# Antibody Fv design against a Facklamia SLAP domain-containing protein

Target, a SLAP domain-containing protein from Facklamia (possibly a single domain): MALQLVSKRLNIKEPNDPAASFVIERLLVPDAIEQISFAFIPYQEAYVIDSFIVYDSNYNVRVDIQNICGSRKIILSRDKLASSTGTRVGPIPAGEWIVVFKLALPKPNWEWLIEYEVQAQPLITSQMSQ

Starting Fv (heavy chain H: and light chain L:, each numbered sequentially): VH: DVQLQESGPSLVKPSQTLSLTCSVTGDSITNNDLSWIRKFPGNRLEYMGYVKYSGDTYYNPSLKSRISITRDTSKNQYYLDLNSVTTEDTATYYCANNNKGYWGQGTLVTVSA VL: DIVLTQSPATLSVTPGNSVSLSCRASQSIGFPLHWYQQKSHESPRLLIKFAFLQVSGIPSRFSGSGSGTDFTLSINSVETEDFGMYFCQQFGSNPHTFGGGTKLEIK

Modelled complex:
């Protein structure tokens, strides 16, 4: 049973402020999580996510992926075999995580709509005892 | 409520080892990183190093092999050892989970003959 | 090491006015930059994390902006309790480093 931590649409406009092309999201991760999945789907034509970085609740980098094109799902798991390339496998600490990404905006006055979802899969008690 | 408190000597002689303890209440240190940060006279801050919740450490190269950061999870404490001190090590020493905004009150350590 | 240069070194302001404090990195660090306030005989107080993110319990008059090499802390309508030292700190590269500080004082 997966927990939905984030489900939102982001509207990103060409910035007068360079920081407006970055999205910084706070993510509250509960205790006893086996894996977290990050999904985003652009509504518009192909774009590149220049940077996608996720910091855990102690600000250790757990995801560091560059130059993502199109729709993408990224899985960070305690299990190496379940984890996507560009993730750092290990424990999933509870608390406030930080998600950072930048969209490459190829034209002036662009406006982006992107669907962003984060889901967490809880630990199963018998797996924790191992 | 998470609290951090530094303890240790306020006066250390040159060439000796400065040893400080950071006692933590209100949370387990196994869930948290901890940094040692010092403030020199004249308001300059230096990041000395950290220990991660995993137990992994990082030390500022400026301190070379003089620094050691350790912890005892059963006592919920962190420790700083700084070897071969000189008068230039006189500073206020903080233990902090600075990314979460938790700081000890700081302890002034004077290195003097 | 990444050098953080804060300017001005001292900023005198009349309460009620707004100010901006600058932090410039010697090379690009992206977003991993914190802003701290430190009053005399107190520990640093975290104001802004990741260049932009407000810390719970910090007044909304404090805001951060910038990325890469140029970062700004803005204080809208300065209050008398805001006087003291302000430091930026980067954690994008080891060793983590602090700026030299800006002293905010009453005009």
């Amino acid at each position: 049973m997966a927990l939905q931590l984030v489900s939102k649409r982001l509207n990103i406009k060409e910035p007068n402020d360079p920081a407006a092309s970055f999205v910084i999201e706070r993510l509250l991760v509960p205790d006893a999580i086996e894996q977290i999945s990050f999904a985003f789907i652009p509504y518009q034509e192909a774009y590149v996510i220049d940077s996608f970085i996720v910091y855990d609740s102690n600000y250790n980098v757990r995801v560091d992926i560059q130059n993502i094109c199109g729709s993408r799902k990224i899985i960070l798991s305690r299990d190496k075999l379940a984890s996507s390339t560009g993730t750092r496998v290990g424990p999933i600490p509870a608390g406030e995580w930080i998600v950072v990404f930048k969209l490459a905006l190829p034209k002036p006055n662009w406006e982006w709509l992107i669907e962003y979802e984060v889901q967490a899969q809880p630990l199963i008690t018998s797996q924790m005892s191992q | 409520d998470v609290q951090l408190q530094e303890s240790g000597p306020s006066l250390v002689k040159p060439s000796q080892t400065l040893s400080l303890t950071c006692s933590v209440t209100g949370d387990s240190i196994t869930n948290n990183d901890l940094s040692w940060i010092r403030k020199f006279p004249g308001n300059r801050l230096e990041y000395m190093g950290y220990v991660k919740y995993s137990g992994d450490t990082y030390y500022n190269p400026s301190l070379k092999s003089r620094i050691s950061i350790t912890r005892d999870t059963s006592k919920n404490q962190y420790y700083l050892d700084l070897n071969s001190v000189t008068t230039e090590d006189t500073a206020t020493y903080y233990c902090a989970n600075n990314n979460k905004g938790y700081w000890g009150q700081g302890t002034l350590v004077t290195v003097s003959a | 090491d990444i050098v953080l240069t804060q300017s001005p070194a001292t900023l005198s302001v009349t309460p009620g006015n707004s100010v901006s404090l600058s932090c410039r990195a010697s090379q690009s660090i992206g977003f991993p930059l914190h802003w701290y306030q430190q009053k005399s005989h107190e520990s640093p107080r975290l104001l802004i994390k990741f260049a932009f993110l407000q810390v719970s319990g910090i007044p909304s008059r404090f805001s951060g902006s910038g990325s890469g090499t140029d970062f700004t802390l803005s204080i809208n309508s300065v209050e008398t309790e805001d006087f003291g030292m302000y430091f930026c700190q980067q954690f994008g590269s080891n060793p983590h480093t602090f700026g030299g500080g800006t002293k905010l004082e009453i005009k």

Every structure and binding outcome described here was computed, not measured.

## The light-chain loops and CDR-H1

There was reason to expect that the first candidate, L:V55W, made binding much weaker. L:V55, in CDR-L2, had no steady contact with the target, and with tryptophan there the complex could not be modelled reliably. Lost contacts could not explain this, but the large ring may have displaced the neighboring loop residues that did touch the target. The starting sequence remained the working design.

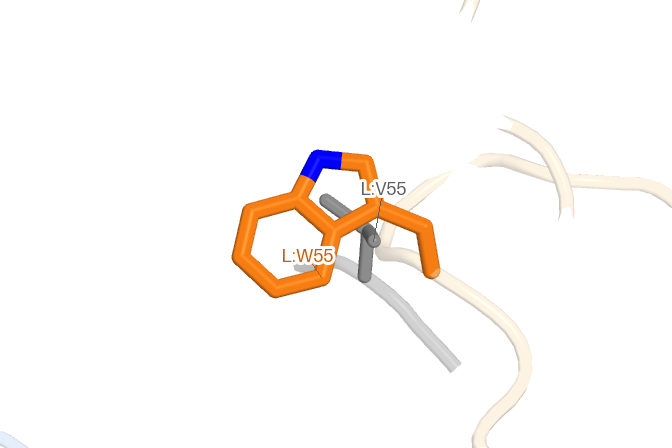
L:V55W, with the old side chain in gray and the new one in orange; target residues, blue in these close-ups, are too distant to be drawn here. Only one of the repeated predictions is pictured each time, with dashes for its possible hydrogen bonds; a bond that most other predictions lack is treated as absent in the text.

The read on H:D33Y with L:F50S was a large predicted loss in affinity. H:D33, in CDR-H1, had rested against target N58 and hydrogen-bonded to it through its own backbone. L:F50, in CDR-L2, had lain against target Y55, Y59 and I98, a greasy surface that serine is too small and polar to cover. No dependable binding mode emerged, and either mutation could have been responsible.

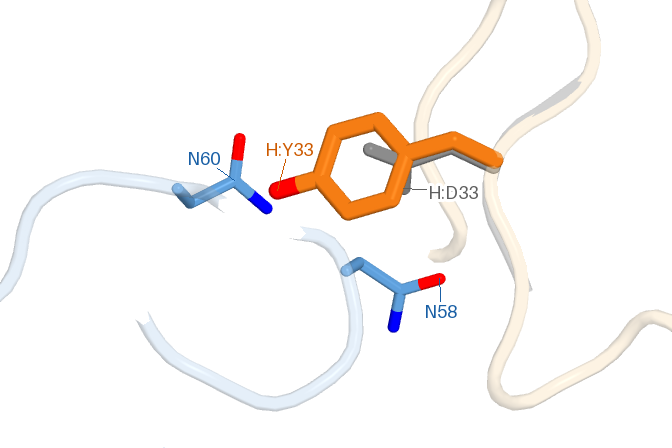
H:D33Y near target N58 and N60, with the variant laid onto the earlier design's pose.

The predicted outcome for L:F31G was a large loss against the working design. The CDR-L1 phenylalanine had covered target F22, I24 and V100, nonpolar side chains on the target's strands. Glycine left nothing to bury them and probably loosened the loop as well. The Fv's placement became uncertain.

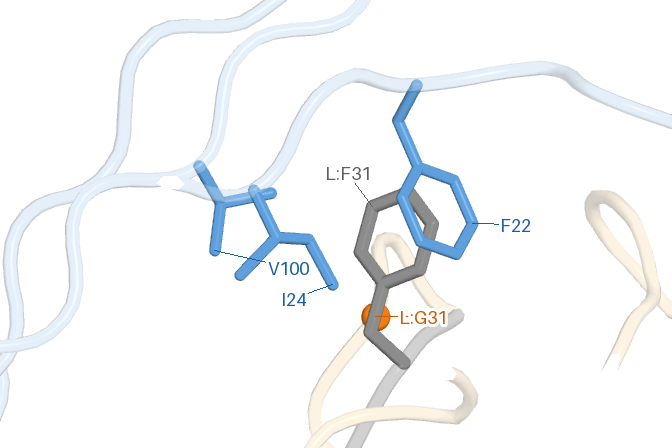
L:F31G beside target F22, I24 and V100.

The H:N32E candidate was predicted to bind more weakly than the working design. Both asparagine and glutamate only grazed target N58 from this CDR-H1 position, so the differences lay elsewhere. H:D33 lost its backbone hydrogen bond to N58, and H:Y53 in CDR-H2 lost its hydrogen bond to target D56 and its contact with P93. L:S67 gained a contact with target F22. The longer, charged side chain seemed to have shifted the heavy-chain loops.

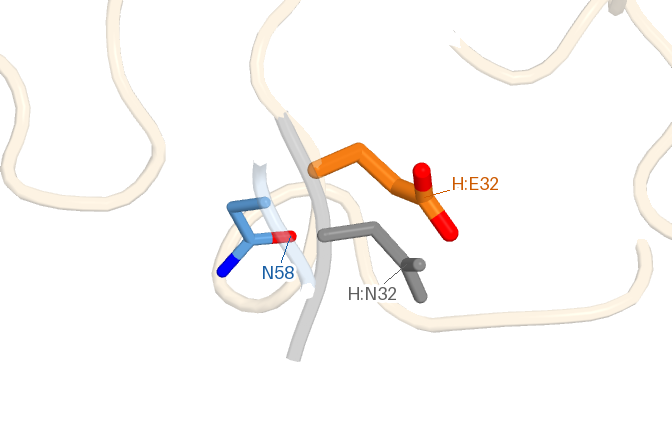
H:N32E next to target N58.

There was reason to expect much weaker binding from H:N32R combined with L:L53S. Arginine put a long, positive side chain where asparagine had hardly reached target N58. In CDR-L2, serine replaced a leucine that had nestled against target I24 and I98. The model settled on no clear arrangement, and the cost could not be divided between crowding in one loop and lost hydrophobic cover in the other.

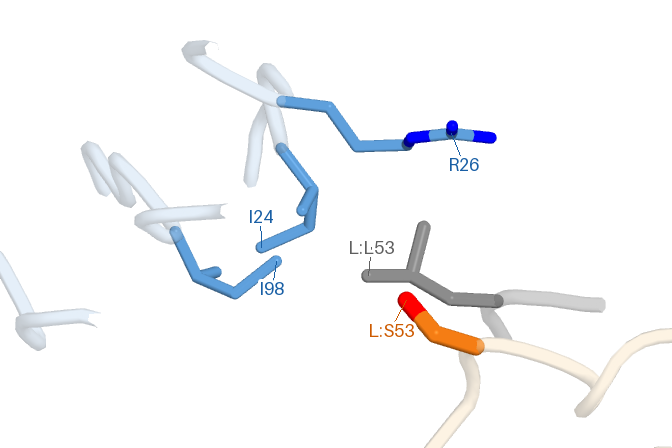
L:L53S with target I24, R26 and I98.

For L:F91A, the read was a steep drop in predicted affinity. L:F91, in CDR-L3, had been one of several binder residues surrounding target Y59. Alanine's methyl group could hardly fill the space of a ring, so the mutation likely opened a gap beside that tyrosine. The predicted complex was unreliable.

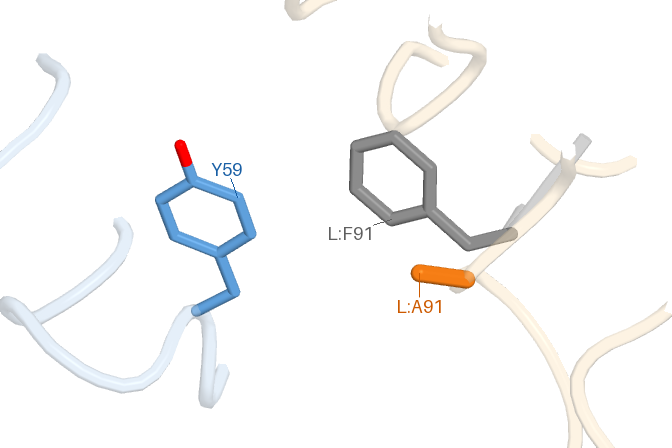
L:F91A beside target Y59.

With the working design as the point of comparison, the computed outcome for L:G30D was a gain. Neither glycine nor aspartate at this CDR-L1 position made a steady target contact. Across the interface, however, H:Y53 now leaned against target D56 and H:N97 hydrogen-bonded to N58, while L:L53 lost touch with I98. Aspartate may have restrained the loop or complemented the charge of nearby target K102, but no direct contact accounted for the gain. This candidate became the working design.

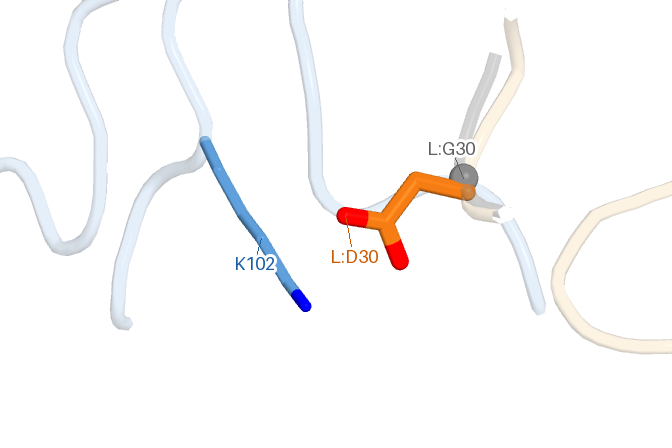
L:G30D with target K102.

## The heavy chain at target N58, and CDR-L1

The H:N32I candidate was modelled as binding far more weakly than the new working design. The asparagine had only brushed target N58, yet with isoleucine no convincing complex formed. Since the glutamate and arginine candidates had also fared poorly, a small polar residue here may have been important for the shape of CDR-H1.

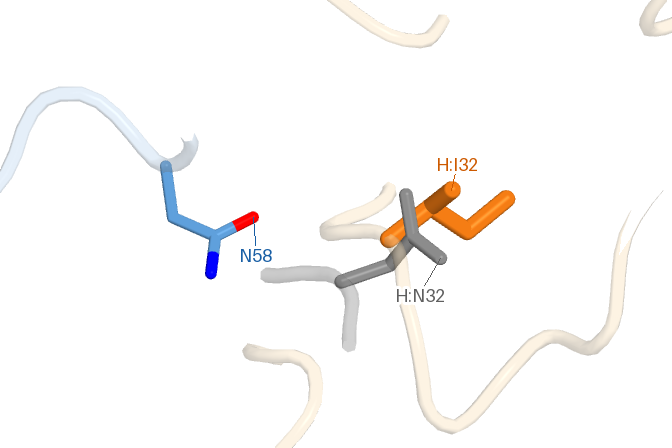
H:N32I next to target N58.

There was reason to expect that H:N31K made binding weaker. This CDR-H1 position kept its hydrogen bond to target N58, which came from the backbone and needed no particular side chain. However, H:Y53 lost its close fit against target D56 and its hydrogen bond to R62, and H:N97 no longer bonded to N58. Lysine apparently disturbed the surrounding polar network without adding a contact of its own.

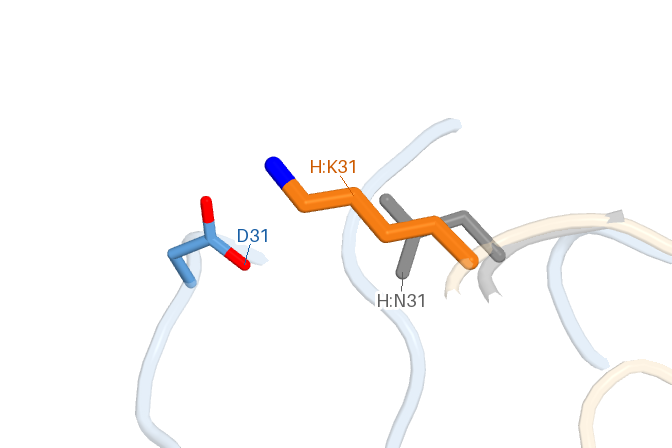
H:N31K with target D31.

The read on H:D33T together with L:F52I was a much lower predicted affinity. In the working design, H:D33 touched target N58 and hydrogen-bonded to both N58 and N60, while L:F52 in CDR-L2 sat against target I24. Threonine lacked the carboxylate, and isoleucine kept the hydrophobic character but not the flat ring. The candidate could not be placed with confidence, and neither mutation was tested alone.

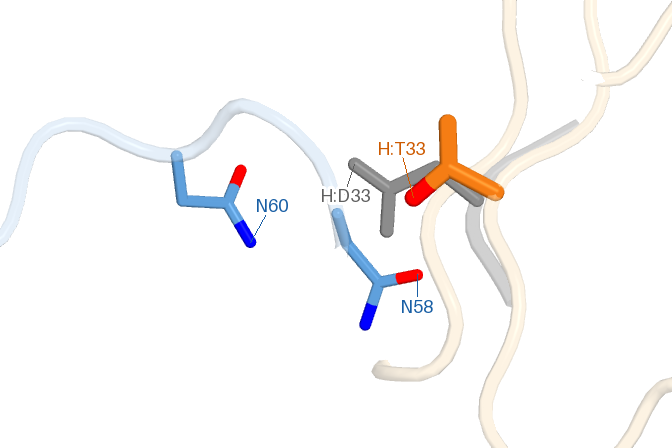
H:D33T near target N58 and N60.

Relative to the working design, the predicted outcome for L:P32K was a loss. Proline and lysine each made only glancing contact with target Y55 from CDR-L1. L:L53 regained target I98, but H:D33 lost its contact with N58 and its hydrogen bonds to N58 and N60. Removing the rigid proline may have reshaped the loop enough to tilt the Fv, with the cost appearing on the other chain.

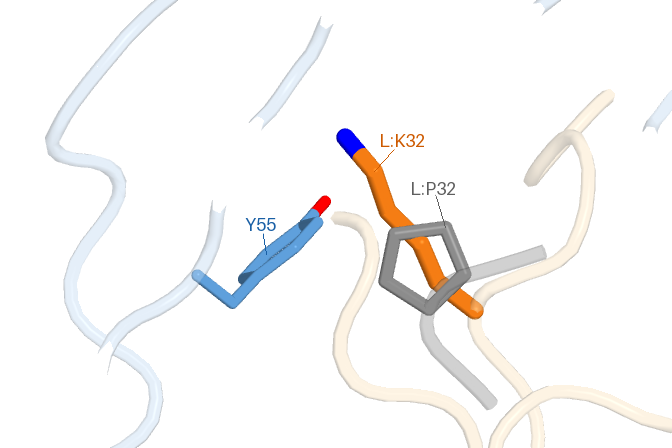
L:P32K beside target Y55.

## Around target Y59 and the neighboring loops

The candidate carrying L:K49V and L:F91I was predicted to bind far more weakly than the working design. L:K49, a framework residue, had lain along target Y59, hydrogen-bonded to it and formed a salt bridge with E96, despite sitting near the positive R26. Valine removed that like-charge pairing but gave up both polar bonds. Both new side chains still touched Y59, which suggested that nonpolar contact alone was not enough. H:K52 also lost its contact with target N60, and H:Y53 its packing against D56. The share of each mutation remained unknown.

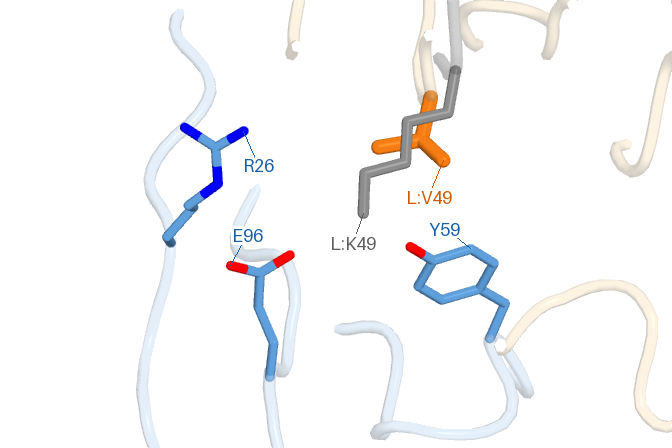
L:K49V among target R26, Y59 and E96.

There was reason to expect that H:N99Q with L:D30F weakened binding. H:N99, in CDR-H3, had hydrogen-bonded to the backbone of target N58 and rested against Y59, whereas glutamine, one carbon longer, only skimmed them. L:F30 reached target F22, a contact the aspartate had lacked. Meanwhile H:N31 and H:D33 lost their backbone bonds to N58, and H:K52 left N60. The new aromatic contact apparently did not offset these losses, though the two mutations were not separated.

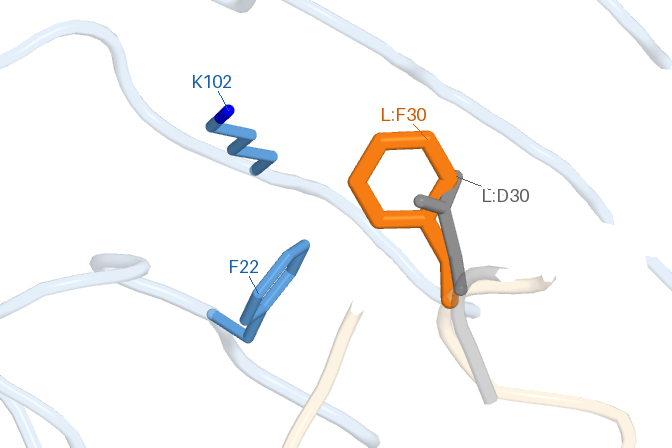
L:D30F with target F22 and K102.

For H:Y53F, the read was a large fall in computed affinity. This CDR-H2 tyrosine had hydrogen-bonded to target D56 and R62 while fitting against D56, N58, P91 and P93. Phenylalanine kept the ring and removed only the hydroxyl, yet no trustworthy pose resulted. That pointed to the hydroxyl as an anchor among these charged residues.

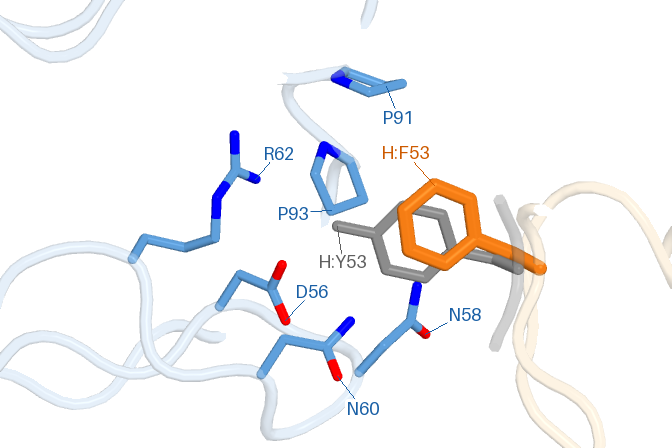
H:Y53F with target D56, N58, N60, R62, P91 and P93.

The computed outcome for L:P32W, set against the working design, was a large loss. The proline had scarcely met target Y55, and tryptophan left the binding mode unresolved. As with lysine, the loop lost proline's backbone constraint and had to house a much larger side chain, either of which might have disturbed the adjacent L:F31.

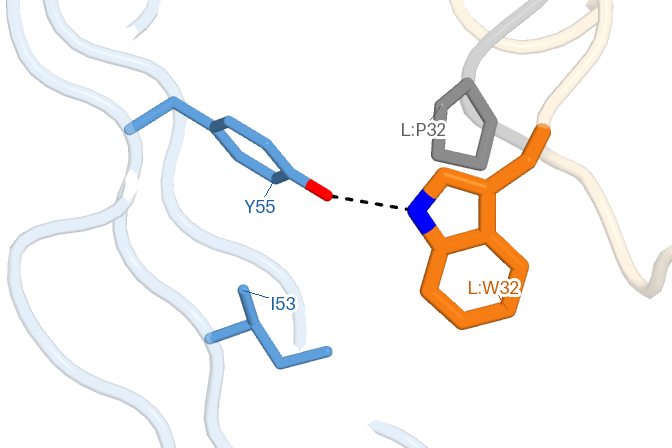
L:P32W near target I53 and Y55.

The candidate with H:N98K and L:D30Y was predicted to bind more strongly than the working design. H:N98, in CDR-H3, had made no steady target contact, but the longer lysine hydrogen-bonded to target N60. Its neighbors also engaged further: H:N99 gained bonds to N60 and the backbone of Y59, and H:K100 gained one to the backbone of S57. H:D33 gave up its backbone bond and packing with N58, and H:K52 its contact with N60. L:Y30, like the aspartate before it, had no steady contact. The new CDR-H3 bonds were a plausible explanation, but neither mutation could be credited alone. Both were carried forward.

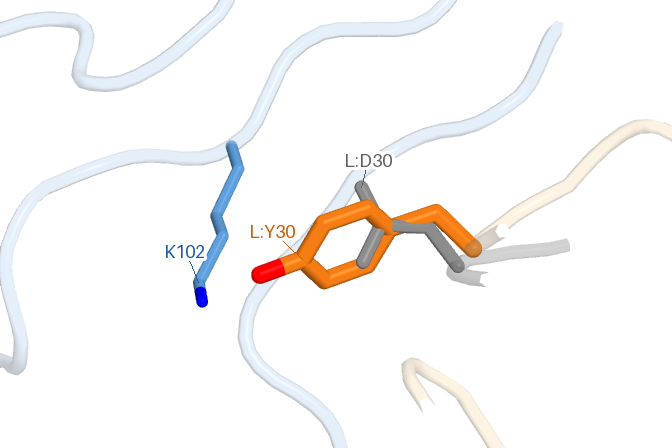
L:D30Y with target K102.

## The resulting design

That candidate was the best overall, differing from the start by H:N98K and L:G30Y. It had a confidently modelled interface and was predicted to bind far better than the starting Fv.

Final sequence: VH: DVQLQESGPSLVKPSQTLSLTCSVTGDSITNNDLSWIRKFPGNRLEYMGYVKYSGDTYYNPSLKSRISITRDTSKNQYYLDLNSVTTEDTATYYCANKNKGYWGQGTLVTVSA VL: DIVLTQSPATLSVTPGNSVSLSCRASQSIYFPLHWYQQKSHESPRLLIKFAFLQVSGIPSRFSGSGSGTDFTLSINSVETEDFGMYFCQQFGSNPHTFGGGTKLEIK

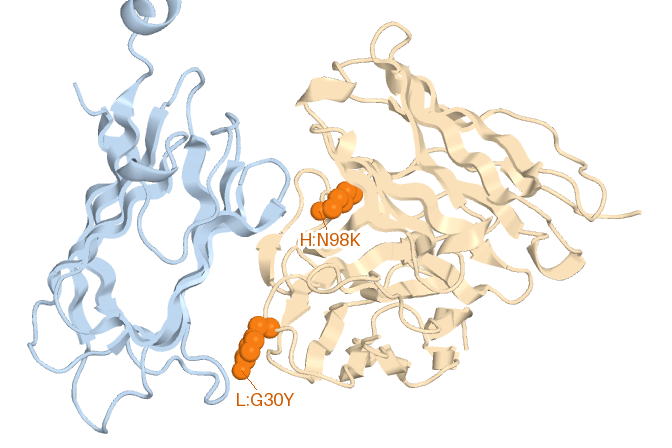
The whole final complex, with the target in pale blue, the binder in pale orange and the side chains that differ from the start as orange spheres.

## What the target wants

The predictions favored large hydrophobic side chains over the target's strands. In the final model, L:F31 covered F22 and V100, L:F50 spanned I24, Y55, Y59 and I98, L:F52 met F22, and L:L53 lay against I24, R26 and I98. L:K49 supplied a hydrogen bond to Y59 and a salt bridge to E96, and the backbone of L:Q54 bonded to R26. Phenylalanine was also favored at L:91, although it was not among the final contacts.

Along target S57 to N60, the predictions favored polar side chains of suitable reach: H:D33, H:K98, H:N99 and H:K100. Tyrosine was preferred to phenylalanine at H:53, though in the final model it retained only its contact with target P91. L:30 was more permissive, with aspartate and tyrosine each appearing in a candidate predicted to improve binding.

The predictions argued against shrinking the light-chain aromatics, placing tryptophan at L:55 or lysine at H:31, and replacing H:N32 or L:P32. The latter two hardly touched the target, yet every candidate that changed them was predicted to bind more weakly, probably because they held the contacting loops in shape.